Fitting a minibinder to a MarR family regulator

An arginine stood out on one helix of the target, a positive charge flanked by phenylalanine and methionine side chains. In the starting design, two acidic residues of the binder formed salt bridges with it. The target was a MarR family DNA-binding transcriptional regulator from Eubacteriales, and the binder was an 81-residue helical miniprotein.

Target sequence: MADIQDDRKLEETITRELFTSFSNVRKLMGKVHSNRVLHPAEFMMLGAIHHGGGKCGEDKGEDCAPGVSISELCKRAHSTKSATSKMLKGLEEKDYIKRITDTRDRRVVYITLTETGNEIIQDSTKRIHEFMEKTIQKMGEEEARNLIHTLNRLYDAMQEVTKESDESSTL

Starting binder: SEEEIEEEIRSILWEILVRSEEMENDEIIFDSFVILYNWERMSRRQRKRAVRMMLILTPIEEVEDEELRELLRELRRVVRR

Predicted starting complex, target first:
């Protein structure tokens, strides 16, 4: 009886410590992303514009547009046209994007990055990568790889428990 | 369809990201951002795995914001389909 209760308390302590450790890492990562000049959602939108814009120099055969249409951005963000337009207005006011009207069809508006917008997205991307590279350097490559391995084992164990719960809940 | 389920998941994740930023919920900001940022580089299976892990790590009823709780519940319902 005492041994069973002691084992349960130890497992509850390990569980609590695990969740606390995950929480601390997730909070720190959230703060790192939030300490940028861009909110994470703004970073995602600028990234979508950067990667989705027409490249008139590449093959020229298919989609040589001067930028990304608002329709395409709504699809990529899976957001309403209203919410997307509101965010784009904010980015335009910051001089990170500009609007280009199609000369053939004035109903079509393309979005592209300004020079400042390109610099901000490149700087933000560089900071994320540098933060992680320095973190891994401080841990050491061997320790980082051990962490990855252990996290994968944890995931597999959680997945097995999830499968057992699904089978039991059928009953 | 599977494609419609995935689009719905992505749409809900976007709403979660925006709302969590408004609420300054750093954990949920991180989770939703990482999944969305890597979305195109993940297979359908990897996407569901990532969302399920997020839901395991987030005790939904402990989230203070009701709108964020509802979005997380909706995400859970859709991913279980």
């Amino acid at each position: 009886m005492a041994d069973i209760q002691d084992d349960r308390k130890l497992e509850e302590t390990i569980t609590r410590e695990l969740f606390t450790s995950f929480s601390n890492v997730r909070k720190l990562m959230g703060k790192v992303h939030s300490n940028r000049v861009l909110h994470p959602a703004e970073f995602m939108m600028l990234g979508a514009i950067h990667h989705g814009g027409g490249k008139c120099g590449e093959d020229k055969g298919e989609d040589c547009a001067p930028g990304v249409s608002i329709s395409e951005l709504c699809k990529r963000a899976h957001s309403t046209k209203s919410a997307t337009s509101k965010m784009l207005k904010g980015l335009e006011e910051k001089d990170y994007i500009k609007r280009i009207t199609d000369t053939r069809d004035r109903r079509v508006v393309y979005i592209t990055l300004t020079e400042t917008g390109n610099e901000i997205i490149q700087d933000s991307t560089k900071r994320i990568h540098e933060f992680m590279e320095k973190t891994i350097q401080k841990m050491g490559e061997e320790e980082a790889r051990n962490l990855i391995h252990t996290l994968n084992r944890l995931y597999d164990a959680m997945q097995e428990v999830t499968k057992e719960s699904d089978e039991s809940s059928t009953l | 369809s599977e494609e419609e389920i995935e689009e719905e998941i992505r749409s809900i994740l976007w709403e979660i990201l925006v709302r969590s930023e408004e609420m300054e919920n750093d954990e949920i900001i991180f989770d939703s951002f990482v999944i969305l940022y890597n979305w195109e580089r993940m297979s359908r299976r990897q996407r569901k795995r990532a969302v399920r892990m997020m839901l395991i790590l987030t005790p939904i009823e402990e989230v203070e914001d009701e709108e964020l709780r509802e979005l997380l519940r909706e995400l859970r319902r859709v991913v279980r389909r």

All structures and effects on binding described here were predicted by a model, and none was measured. Each trial made replacements in the parent sequence, meaning the best design up to that point, and was compared with it.

Trial 1 made the replacement W14→F in the binder's first helix, and the result was far superior by the score. The tryptophan had rested against the target's A41, M44, M45, A77 and S79. Phenylalanine kept the first three and exchanged the other two for M87, suggesting that the smaller ring suited this methionine-rich pocket better. Elsewhere, binder F33 reached target I128 and binder Y37 gained a hydrogen bond to target H129, although binder R10 and L57 each gave up a contact and R10 neared the like-charged target R76. F14 entered the parent sequence.

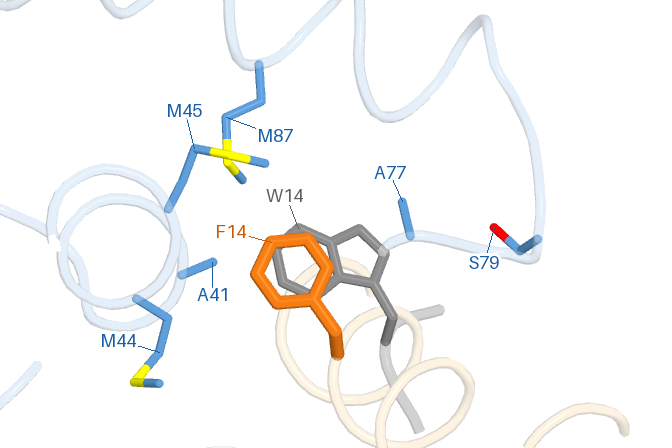
W14→F beside target A41, M44, M45 and M87, with the old side chain in gray, the new one in orange and target residues in blue. Throughout, dashed lines are the polar contacts of just the one model drawn; the text follows the consensus of the predictions, so the two can differ.

Trial 2 combined F14→W and E15→R in the first helix with I56→L in the third, and was computed to be unfavorable. Tryptophan lost the target's A41 and M87, while arginine gave up the glutamate's hydrogen bond to the backbone of target S79 and only grazed H78. Leucine met target M158 as isoleucine had. Given trial 1, tryptophan was the likely culprit, but it was not tested alone here.

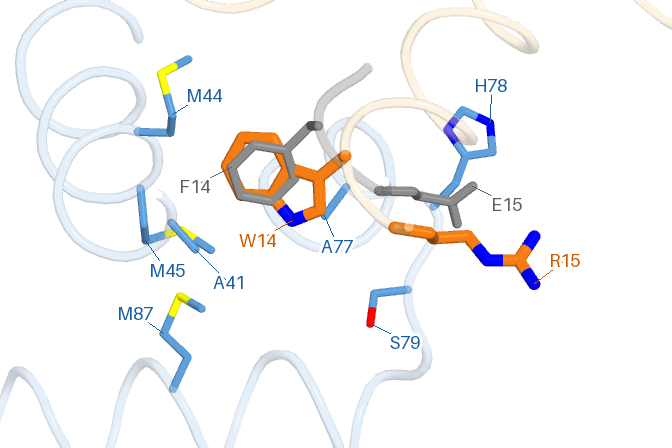
F14→W and E15→R near target A41, M44, M45, H78, S79 and M87.

In trial 3, I56→M alone left the score essentially unchanged. Both hydrophobic side chains lay against target M158, so the parent sequence kept its isoleucine.

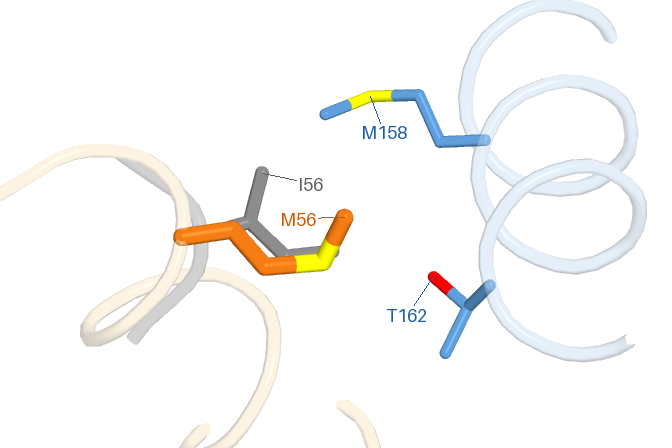
I56→M with target M158 and T162.

Trial 4 tested E21→M in the first helix and was far inferior by the score. The glutamate had sat against target P40 and A41 and formed a hydrogen bond to the A41 backbone. With methionine, the model could not place the binder reliably. A methionine side chain is a poor substitute for a carboxylate as a hydrogen bond acceptor, so the replacement probably removed a polar anchor.

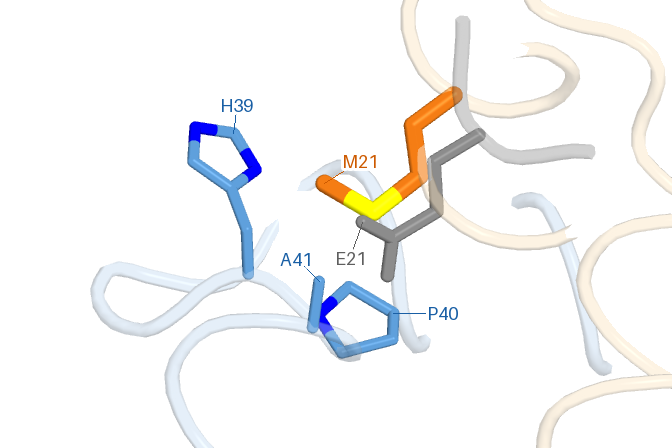
E21→M next to target H39, P40 and A41.

V18→W, also in the first helix, was computed to be unfavorable in trial 5. Valine had only brushed the target's A41 and M87, whereas tryptophan pressed against A83 and M87. The added contact did not explain the decline, though the bulky ring may have crowded the pocket that held binder F14.

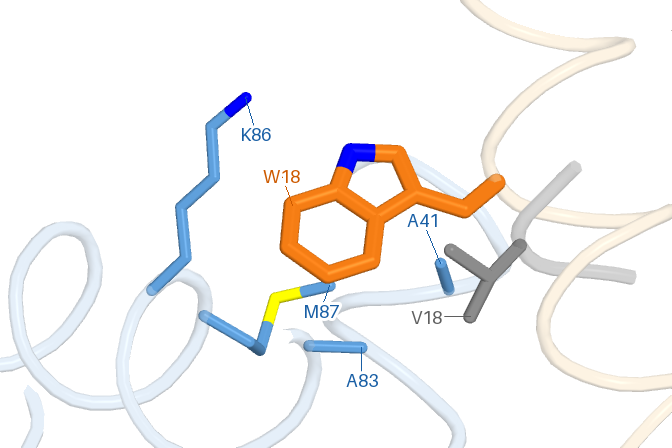
V18→W among target A41, A83, K86 and M87.

Trial 6 introduced L36→M in the second helix, with no appreciable effect on the score. Either side chain offered a nonpolar surface to target M44, and leucine stayed.

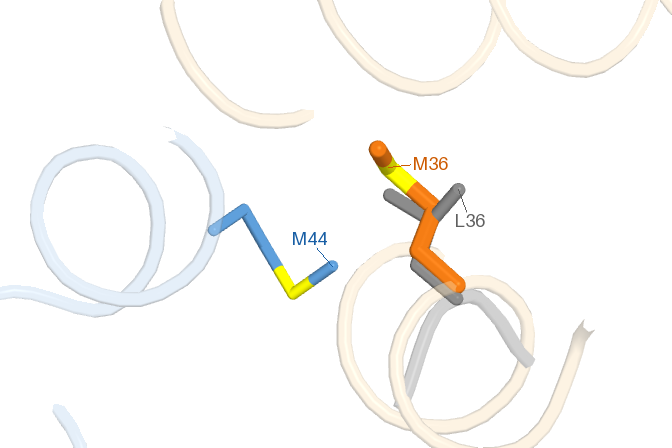
L36→M beside target M44.

The replacement in trial 7, R80→Y in the fourth helix, was likewise computed to be neutral. Neither residue made lasting contact with the target, and the parent sequence remained as it was.

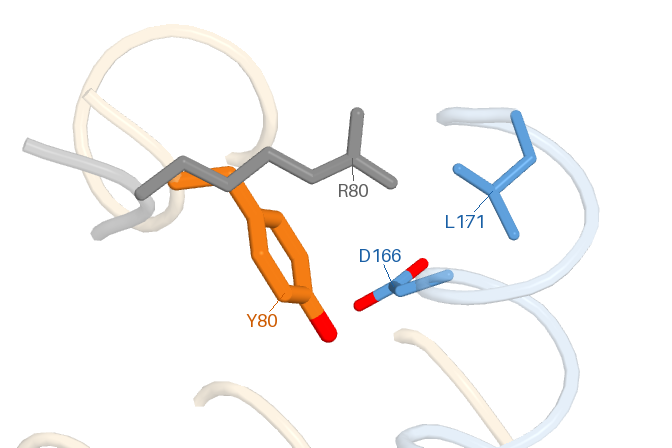
R80→Y with target D166 and L171.

Trial 8 made D26→Y in the binder's second helix, which was computed to be favorable. The aspartate had lain against target K27, G30 and K31 without forming a salt bridge to either lysine. Tyrosine kept those neighbors and extended to S34. Its flat ring plausibly covered the glycine and the nonpolar stems of the lysines better than a short, charged side chain could. Y26 was carried forward.

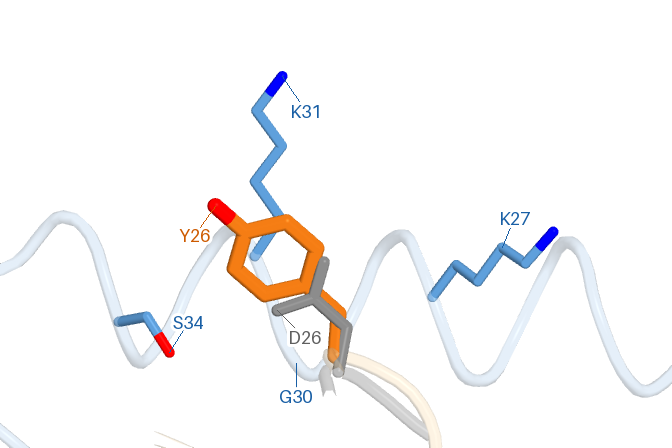
D26→Y along target K27, G30, K31 and S34.

Trial 9 tried I56→M on the new parent sequence, and the two scored about alike. Here isoleucine had no persistent partner and methionine reached target M158, but that contact brought no clear benefit and the replacement was dropped.

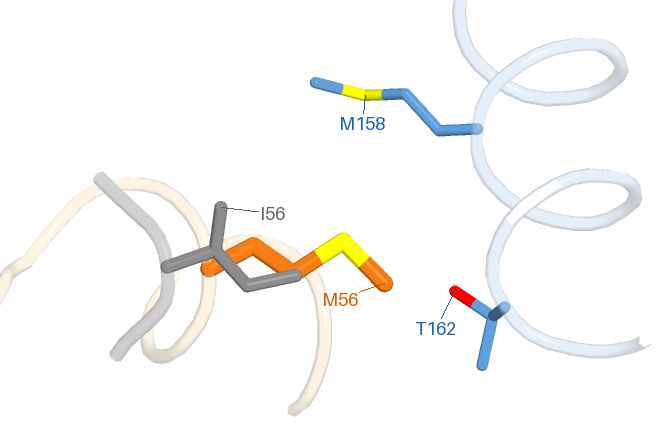
I56→M near target M158 and T162.

Trial 10 joined F14→L and L17→I in the first helix with F33→H in the second, a set computed to be strongly unfavorable. Leucine at 14 made no stable contact in the pocket, and isoleucine at 17 kept target P40 but lost A41. Binder F33 had spanned the target's H33, P40, F43, M44 and I128, of which the smaller, more polar histidine retained only H33 and F43. Binder E21 also traded its hydrogen bond with target A41 for one with S34. Hydrophobic packing had thinned in several places, so no single replacement could be blamed.

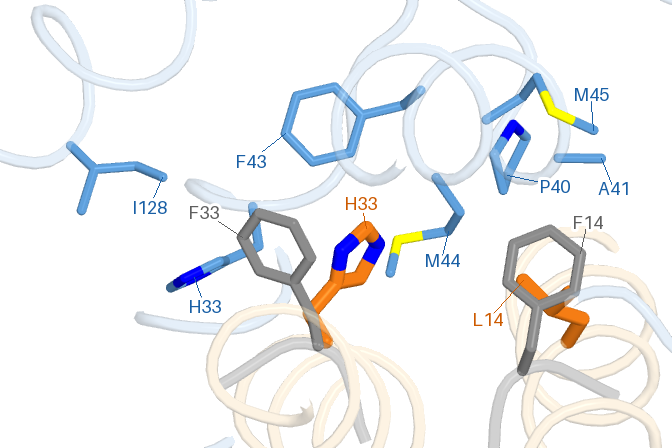
F33→H and F14→L with target H33, P40, A41, F43, M44 and I128.

In trial 11, F14→W, Y26→F and T58→V together were far inferior by the score. Tryptophan again lost target A41 and M87, while phenylalanine at 26 preserved the tyrosine's contacts. In the loop after the third helix, valine could not reproduce the threonine's hydrogen bond to target R26. The poorer pocket fit and the missing bond may both have contributed.

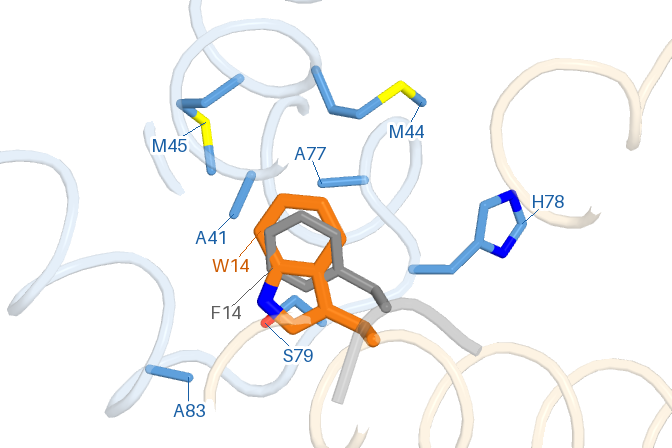
F14→W near target A41, M44, M45 and A77.

Trial 12 changed only that loop position, T58→D, and the outcome was level with the parent sequence. A salt bridge to target R26 took the place of the hydrogen bond, and binder E15 picked up a hydrogen bond to the backbone of target S79. The arginine already paired with binder E27 and D31, so another acid may have had little to add. Threonine was retained.

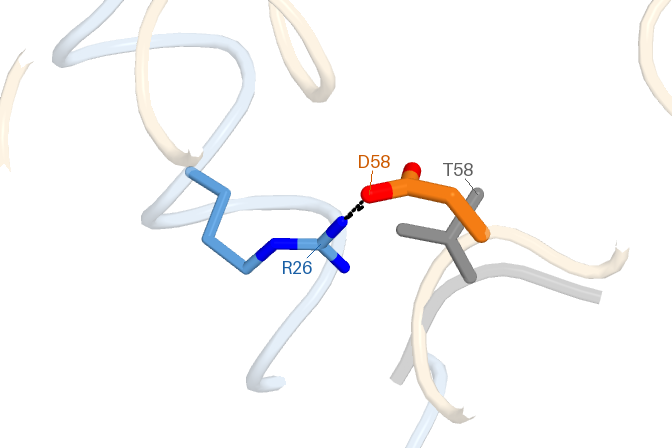
T58→D beside target R26.

Trial 13 brought together E6→S and E15→R in the first helix and R45→E in the third, and was superior by the score. Positions 6 and 45 had no consistent target contact before or after, nor did E15 in this parent sequence. R15 formed a hydrogen bond to the backbone of target H78 and leaned on S79, as might suit a long side chain that donates hydrogen bonds. That was a plausible source of the gain, but E15→R was never isolated and had also appeared in the unfavorable trial 2. All three replacements were kept.

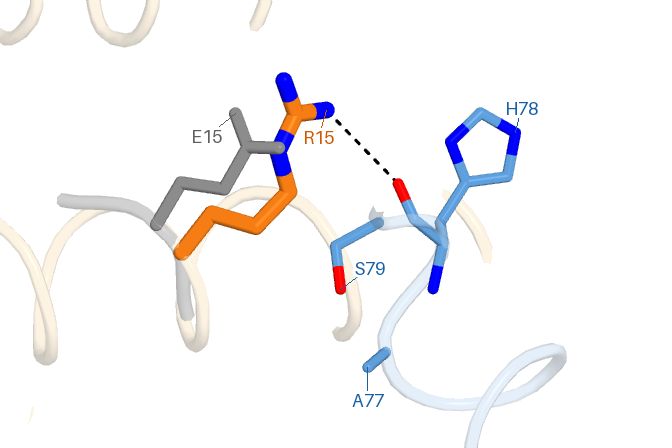
E15→R by target A77, H78 and S79.

Trial 14 combined E21→W, E27→Y and L57→M, one in each of the first three helices, and the design was computed to be highly unfavorable. The model found no dependable binding arrangement. In the parent sequence, E21 had bonded to the target's A41 backbone, E27 had made a hydrogen bond to S23 and a salt bridge to R26, and L57 had nestled against F19, F22 and R26. Losing E21 had been enough for such a result in trial 4, so the cost of the other two replacements remained unknown.

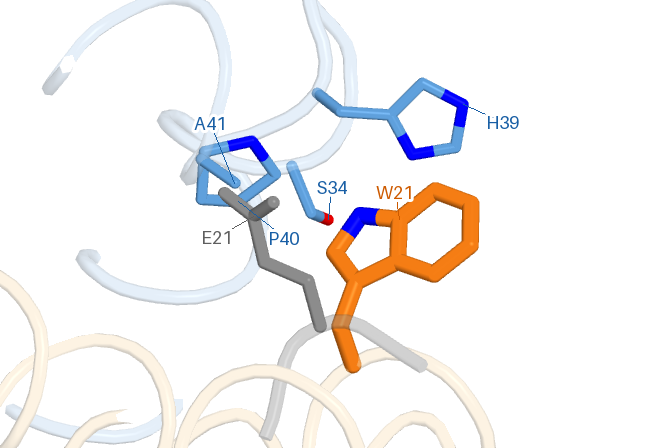
E21→W with target S34, H39, P40 and A41.

Trial 15 returned to I56→M and produced no real change in the score. Isoleucine now touched target L171, while methionine only skimmed M158. The shifting partners suggested a loosely held edge of the interface, and isoleucine stayed.

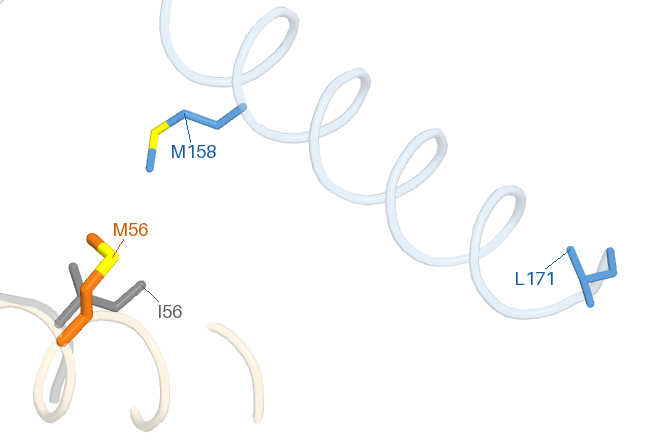
I56→M with target M158 and L171.

The best design was the one from trial 13, carrying E6→S, W14→F, E15→R, D26→Y and R45→E. It was far superior to the starting design by the score, and its interface was predicted with confidence.

Final binder: SEEEISEEIRSILFRILVRSEEMENYEIIFDSFVILYNWERMSREQRKRAVRMMLILTPIEEVEDEELRELLRELRRVVRR

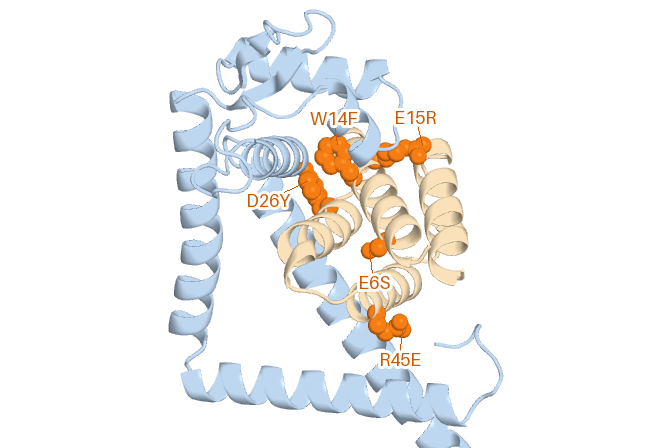
The final complex, with the target in pale blue, the binder in pale orange and side chains that differ from the start as orange spheres.

For this target, the predictions favored phenylalanine at binder position 14, in the pocket formed by target A41, M44, M45 and M87, and glutamate at 21, bonded to the A41 backbone. They preferred tyrosine to aspartate at 26, over target G30 and its neighboring lysines. Arginine at 15, near the target's H78 backbone, had support only as part of a group.

The best model also surrounded target R26 with the binder's acidic E27 and D31 and a polar residue at 58, where threonine and aspartate served about equally. Binder L17, F30, F33, Y37 and L57 supplied hydrophobic packing, although none was varied alone. The replacements tried singly at 36, 56 and 80 made little difference. The predictions argued against tryptophan at 14 or 18, against removing the carboxylate at 21, and against weakening the hydrophobic contacts at 14, 17 and 33 together.